The target is the polyhydroxyalkanoic acid inclusion protein PhaP from Rummeliibacillus.

Target sequence: MVKEQTEKSVDLVWDGLLNGLKTWQQFQTEVGEKALQSFTYQKDFIESTVSTINTIEEESKKATKEILENVQTSVKEVFSNEQYEQFSKWLTSVQEITDKSQELVSNPSHSILDTVVQTNNLLESTVKDALEEQKQQRLEVIEKIEELAEQLKQTQKGLFSV

Starting minibinder sequence: SRRAKLQDLEAVTEDNSEMTRNLRPMVGDLQRDAQRKLAEAGGDSDEIAKQIRTLQILAAALGVLQAQAAKNRAILRVVRAELAQ

Structure prediction before any mutation:
């Protein structure tokens, strides 16, 4: 009776410690997975933003062309010569801005959005590798503790049995 | 170079913003004057009605191109941040 209760108490203490360590390891693994999930959300947001910018640029060019074709002739009937010169200068400026901004964004070697996507992929890969290395280190420590706990269980049980 | 192209785009964007600020009230004044003249003509002038429609289209155009300017400002921020690295 006393021997049996003592052996159960030794097992309970060591098994409780090991289960706590395994729970802690699972929690750390889940935290790592949630951190990696944030990179996926950021990647999806960046790609969606690039697609939206391209769509807006195409629609803006189309709208600008339609406005120019429909308005330019009629504006001469409403504006004074001075007002028409201001309008014409403004219109040329809008076309120039569109061309220059497209040249800056469309340069394939220097697109900042492409660079952000590539940097995000590199960071995600780096974090993923570090989390896997830490997980393997945790599992090796837990394995060594399991081996030690089994040896100590037998030693402690032997001391109390004799 | 990309810095020189950025500086050129910034200068043109600033000039365009000033031109837009000047054009909007001018178009608004012309709209009010045309509407007043149409009312004085008893609503019976094809030339004044045509001018009002043209000014309405131009006012809508300024609004659409204002959205394009906001997009260009966002692009300028991104390019400026890239060059600061």
């Amino acid at each position: 009776m006393v021997k049996e209760q003592t052996e159960k108490s030794v097992d309970l203490v060591w098994d409780g410690l090991l289960n706590g360590l395994k729970t802690w390891q699972q929690f750390q693994t889940e935290v790592g997975e949630k951190a990696l999930q944030s990179f996926t959300y950021q990647k999806d947001f960046i790609e969606s933003t690039v697609s939206t910018i391209n769509t807006i640029e195409e629609e803006s060019k189309k709208a600008t062309k339609e406005i120019l074709e429909n308005v330019q002739t009629s504006v001469k009937e409403v504006f004074s010569n001075e007002q028409y010169e201001q309008f014409s200068k403004w219109l040329t400026s809008v076309q120039e801005i569109t061309d220059k901004s497209q040249e800056l964004v469309s340069n394939p070697s220097h697109s900042i959005l492409d660079t952000v996507v590539q940097t995000n992929n590199l960071l995600e890969s780096t974090v993923k590798d570090a989390l896997e290395e830490q997980k393997q280190q945790r599992l090796e420590v837990i394995e060594k503790i399991e081996e030690l706990a089994e040896q100590l269980k037998q030693t402690q049980k032997g001391l109390f049995s004799v | 170079s990309r810095r020189a192209k950025l500086q050129d785009l910034e200068a043109v964007t600033e000039d365009n913003s000033e031109m837009t600020r000047n054009l909007r009230p001018m178009v608004g004044d012309l709209q009010r004057d045309a509407q007043r003249k149409l009312a004085e003509a008893g609503g019976d002038s094809d030339e004044i009605a045509k001018q009002i429609r043209t000014l309405q289209i131009l006012a809508a155009a300024l609004g659409v191109l204002q959205a394009q300017a906001a997009k260009n400002r966002a692009i300028l921020r991104v390019v400026r941040a890239e060059l600061a690295q």

All structures and binding outcomes here are predictions from modelled complexes, not measurements.

Problem: What change in predicted affinity results from the binder substitutions p.Met26Tyr/p.Thr54Tyr?

Solution: Predicted affinity falls, so the starting design remains the incumbent, the best so far. Binder Met26 rests on target Phe79 and Gln83, and binder Thr54 on target Ser74, Val75 and Val78. The mutant has no reliable pose to inspect, but either bulky ring might crowd its site.

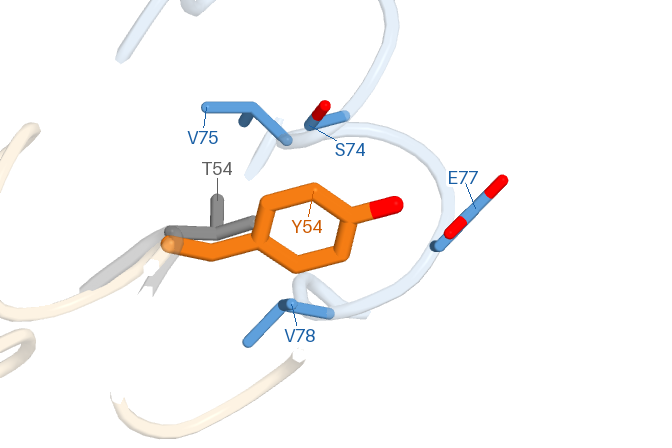
Binder p.Thr54Tyr, overlaid on the earlier pose near target Ser74, Val75 and Val78, with the old side chain gray, the new one orange and target residues blue. Only one of the repeated predictions is pictured each time, with dashes for its possible hydrogen bonds; only those that persist from model to model count as bonds in the text.

Problem: Can you tell me whether binding gets worse or better with p.Gln51Glu/p.Val78Asn?

Solution: Worse, the model predicts, and the mutant's placement is uncertain. Binder Gln51 lies against target Val78, a nonpolar neighbour that may suit a charge poorly. The binder's own Val78 has no steady contact to lose.

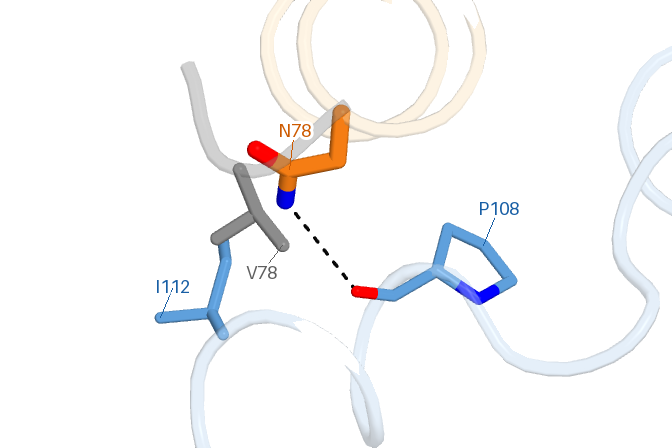
Binder p.Val78Asn near target Pro108 and Ile112.

Problem: After p.Asn16Gln/p.Met26Ala, does predicted binding go down?

Solution: Yes, it goes down, and no dependable pose emerges. Binder Asn16 hydrogen-bonds to target Ser93 and touches target Ile97. Longer glutamine may misplace that bond, while alanine at binder position 26 probably cannot reach target Phe79.

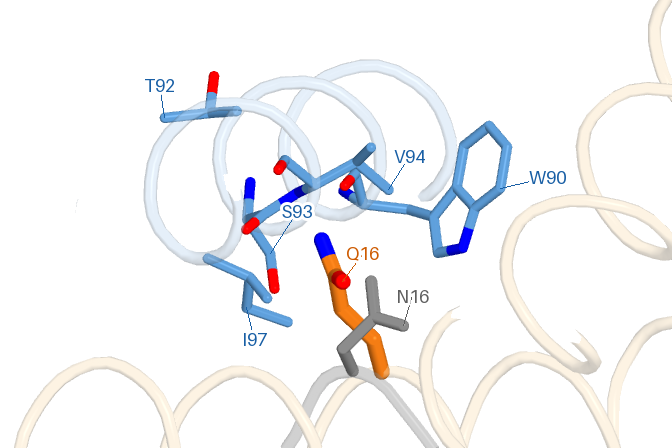
Binder p.Asn16Gln, overlaid on the earlier pose near target Trp90, Ser93 and Ile97.

Problem: How does p.Met19Asn/p.Thr54His change affinity for the target?

Solution: It probably lowers it, according to the model, which cannot place the mutant confidently. Binder Met19 lies across target Lys89, Trp90 and Ser93, a surface that short, polar asparagine may cover poorly. Histidine, like tyrosine before it, may be too bulky at binder position 54.

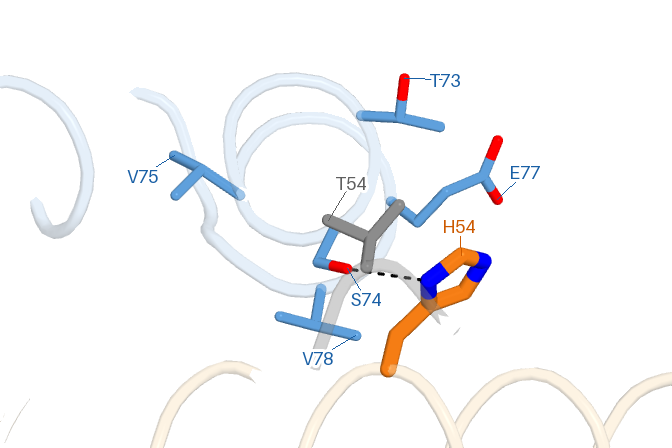
Binder p.Thr54His near target Ser74, Val75 and Val78.

Problem: Compared with the incumbent, does p.Asn16Leu/p.Met26Ser have improved binding?

Solution: No, predicted binding declines, with the pose unresolved. Leucine's side chain cannot make binder Asn16's hydrogen bond to target Ser93, and serine offers target Phe79 little nonpolar surface. Either loss could be responsible.

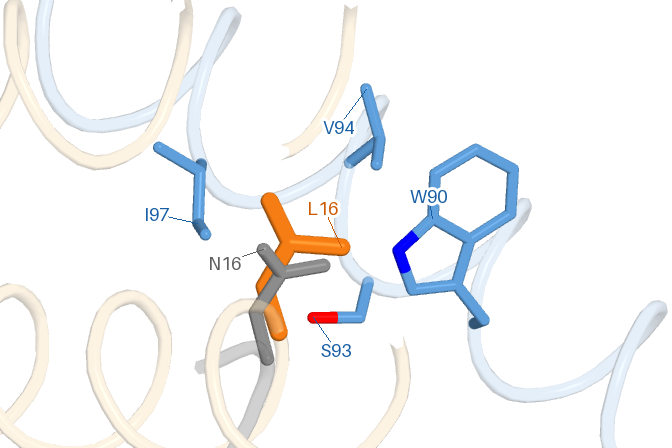
Binder p.Asn16Leu, overlaid on the earlier pose near target Trp90, Ser93 and Ile97.

Problem: In the computational model, does p.Lys71Thr/p.Val78Ala tighten or loosen the complex?

Solution: It loosens the complex and leaves the pose in doubt. Binder Lys71 only grazes target Ile56, and binder Val78 has no steady partner, so the contacts do not explain this.

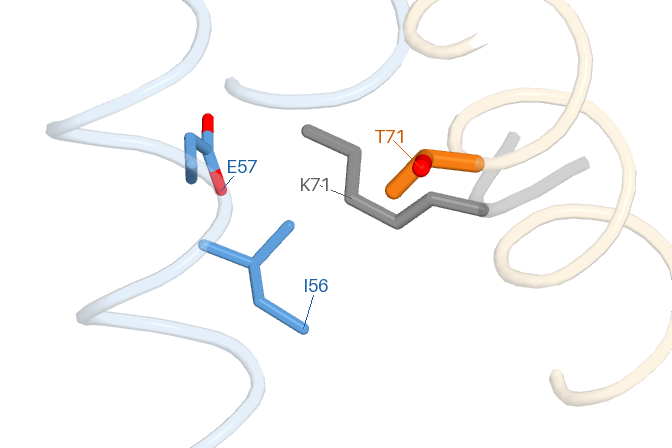
Binder p.Lys71Thr, overlaid on the earlier pose near target Ile56 and Glu57.

Problem: What change in predicted affinity follows p.Arg2Ala/p.Asp8Leu?

Solution: Predicted affinity falls, without a trustworthy pose. Binder Arg2 and Asp8 merely brush target Leu104 and Lys100, respectively. Removing a negative charge near that lysine may cost some attraction, but such faint contacts explain little.

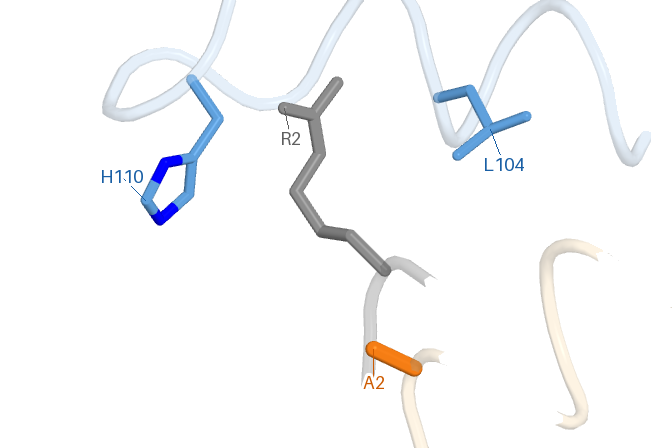
Binder p.Arg2Ala, overlaid on the earlier pose near target Leu104 and His110.

Problem: Is binding worse or better with p.Ala34Ser/p.Asn72His?

Solution: Better, the model predicts, and this mutant becomes the incumbent. Binder position 34 makes no steady contact before or after. Binder His72 keeps asparagine's contact with target Ile97, and also packs against and hydrogen-bonds to target Thr98 and Ser101. The pose shifts too: binder Asp8 forms a salt bridge with target Lys100, while binder Gln56 and Ala60 reach target Gln137 and Ala130. The gain therefore cannot be assigned to histidine alone.

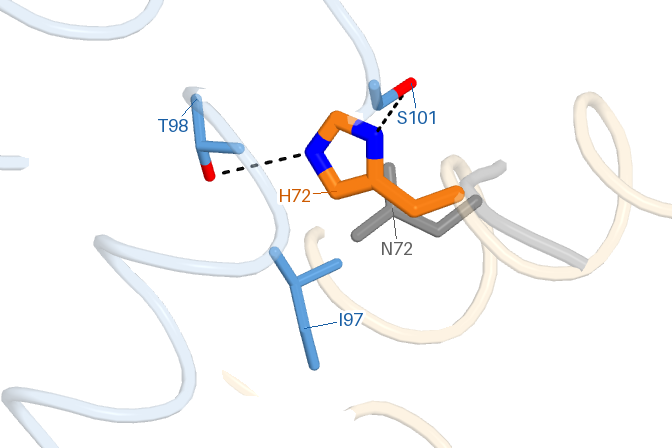
Binder p.Asn72His near target Ile97, Thr98 and Ser101, with the old binder overlaid on the new pose.

Problem: With p.Arg2Glu/p.Ala60Phe, does predicted binding go down?

Solution: No, it goes up greatly, and both substitutions are carried forward. Binder position 2 trades packing on target Leu104 for a glancing touch on target Ile112. Binder position 60 leaves target Ala130 and Gln134, and its new ring meets target Gln28, Val31, Asn70 and Val71.

As the pose shifts, binder Thr13 gains target Ile97 and binder Ile48 gains target Trp14, while binder Gln51 and Thr54 lose target Val78 and Ser74. The benefit may come from this broader rearrangement.

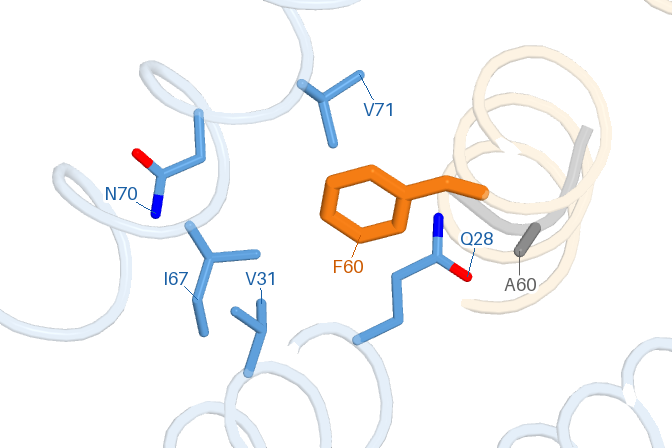
Binder p.Ala60Phe near target Gln28, Val31, Asn70 and Val71, with the old binder overlaid on the new pose.

Problem: How does p.Phe60Met/p.Glu82Tyr change affinity?

Solution: It lowers predicted affinity sharply. Binder Met60 holds none of the ring's contacts. Binder Glu82's hydrogen bond to target Ser111 gives way to a tyrosine that bonds to target Gln42 and packs there and on target Ile46 and Val116. The pose moves, restoring the earlier contacts of binder Gln51 and Thr54 but breaking those of binder Thr13, Ile48 and Ile52 with target Ile97, Trp14 and Leu21. New local contacts apparently cannot offset the losses.

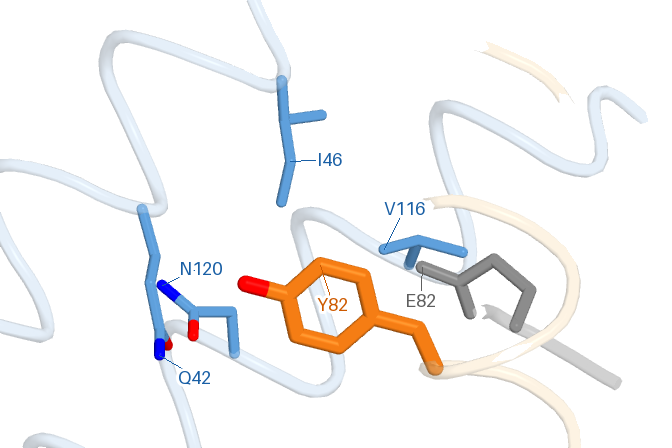
Binder p.Glu82Tyr near target Gln42, Ile46 and Val116, with the old binder overlaid on the new pose.

Problem: Does p.Leu38His/p.Glu82Gln bind better than the incumbent?

Solution: No, predicted binding declines steeply. Binder Leu38 packs on target Leu148, whereas histidine finds no steady partner. Binder Gln82 touches target Val116 instead of bonding to target Ser111. The pose shifts much as in the previous mutant. Both remove binder Glu82, which suggests that it helps set the pose, though neither isolates it.

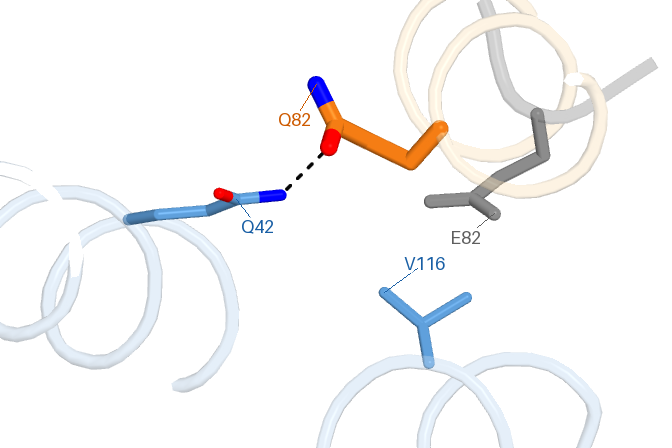
Binder p.Glu82Gln near target Gln42 and Val116, with the old binder overlaid on the new pose.

Problem: In the model, does p.Met19Trp/p.Met26Asn tighten or loosen the complex?

Solution: It loosens the complex greatly, and no convincing pose remains. Binder Met19 lies on target Lys89 and Trp90, and binder Met26 on target Phe79 and Gln83. Flexible, nonpolar methionine may mould to these surfaces better than rigid tryptophan or polar asparagine can.

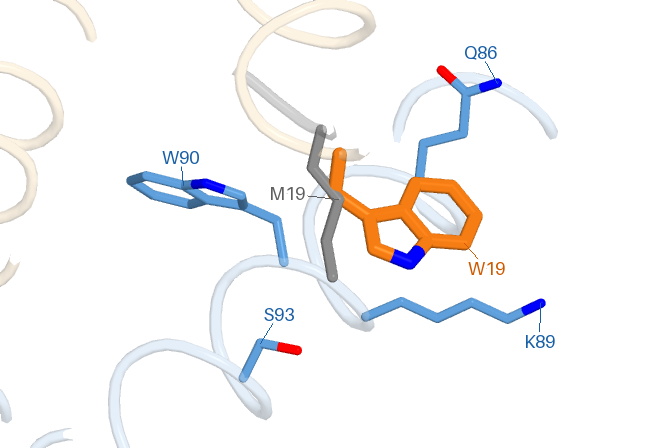
Binder p.Met19Trp near target Lys89, Trp90 and Ser93.

Problem: What happens to predicted affinity with p.Arg53Met/p.Ala70Pro?

Solution: It falls a long way, and the pose becomes uncertain. Uncharged methionine cannot keep binder Arg53's salt bridge to target Glu77. Binder Ala70 touches target Thr126 from within the binder's second helix, which proline could kink because it lacks a backbone amide hydrogen.

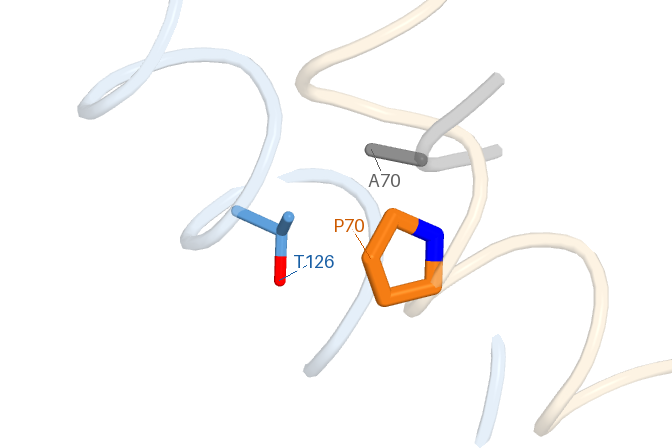
Binder p.Ala70Pro, overlaid on the earlier pose near target Thr126.

Problem: Can you tell me whether p.Ile52Thr/p.Phe60Ala makes binding worse or better?

Solution: Better, by prediction, making this the new incumbent. Binder position 52 moves from target Leu21 and Ile145 to target Leu17, and binder Ala60 exchanges the ring's contacts for target Trp24. Binder Ile48 gains target Leu17 and binder Val64 gains target Leu68, although binder Gln56 loses a backbone hydrogen bond with target Gln28. Smaller side chains may let the helix settle more snugly; the phenylalanine is evidently dispensable here.

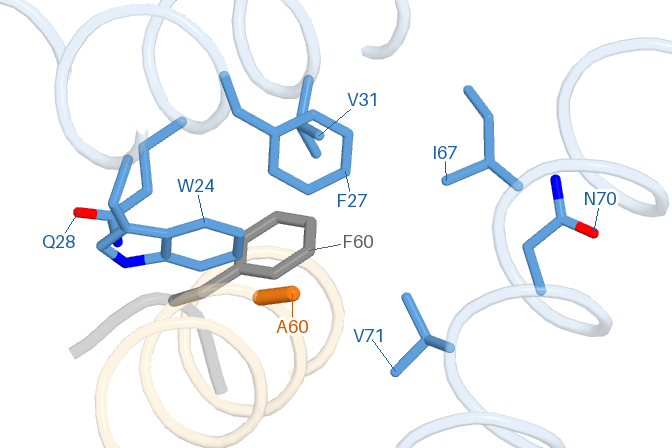
Binder p.Phe60Ala near target Trp24, Gln28, Val31 and Val71.

Problem: After p.Val12Leu/p.Ile48Val, does predicted binding go down?

Solution: No, it stays about level, and the incumbent stands. Binder Leu12 covers target Glu96 and Ile97 as valine does, while shorter binder Val48 loses target Leu17. Binder Asp8's salt bridge to target Lys100 and binder Met19's touch on target Ser93 also disappear, seemingly at little net cost.

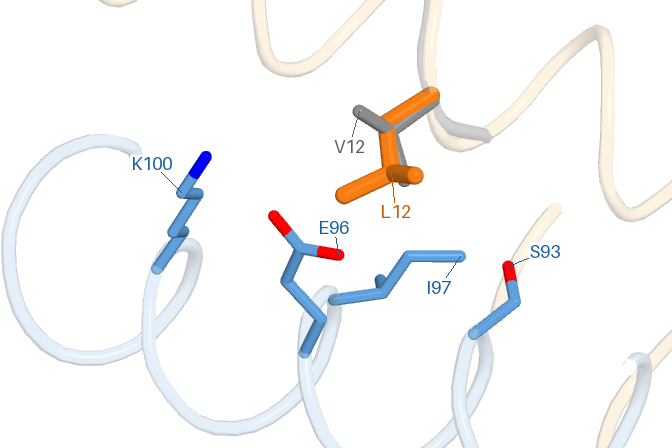
Binder p.Val12Leu near target Glu96, Ile97 and Lys100.

Problem: How does p.Pro25Ala/p.His72Asn change affinity?

Solution: It leaves predicted affinity roughly unchanged, so neither substitution is kept. Binder position 25 has no steady partner either way. Binder His72 now packs only on target Ile97, which asparagine just skims. Binder Arg77 gains target Leu122, while binder Thr13, Asn16 and Met19 lose contacts with target Ile97, Trp90 and Ser93. Histidine appears inessential in this pose.

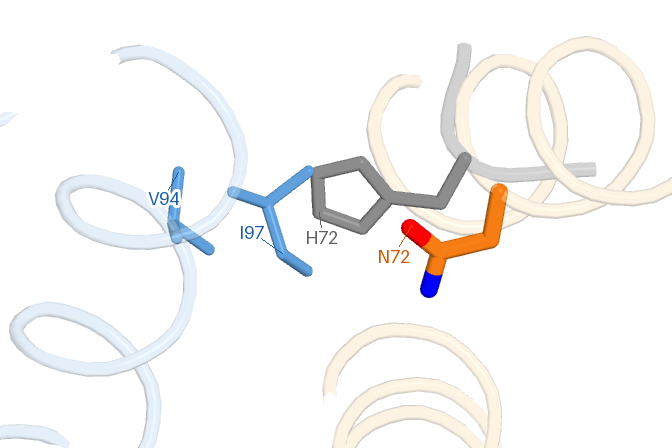
Binder p.His72Asn near target Val94 and Ile97.

The best design overall carries p.Arg2Glu/p.Ala34Ser/p.Ile52Thr/p.Asn72His, with binder position 60 back at alanine. It is predicted to bind far better than the start, with a confidently modelled interface.

Final sequence: SERAKLQDLEAVTEDNSEMTRNLRPMVGDLQRDSQRKLAEAGGDSDEIAKQTRTLQILAAALGVLQAQAAKHRAILRVVRAELAQ

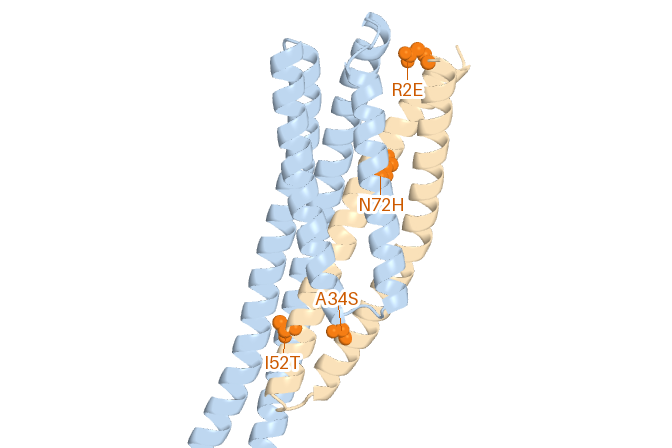
The final complex, with the target pale blue, the binder pale orange and side chains that differ from the start as orange spheres.

The predictions favor two helices laying mostly nonpolar side chains along the target's helices. On the binder's first helix, Leu9, Val12 and Thr13 cover target Ile97; Met19 and Leu23 cover target Trp90; and Met26 and Leu30 cover target Phe79. Short, polar binder Asn16 and Thr20 add hydrogen bonds to target Trp90, with Asn16 also bonding to target Ser93.

On the second helix, the predictions favor compact residues: binder Thr52, Thr54 and Ala60 against target Leu17, Val78 and Trp24, respectively. Binder Ile57, Leu58, Val64 and Leu65 supply nonpolar packing around target Val78 and Trp90. Binder Arg53 provides a positive charge for target Glu77, and binder Glu82, beside target Ile112, seems worth keeping. Binder positions 12, 25, 48 and 72 appear more forgiving.

The predictions disfavor mutants that replace binder Asn16, Met19, Met26 or Glu82, put a ring at binder position 54, or introduce proline at binder position 70. Because every substitution comes paired with another, each of these preferences remains an inference.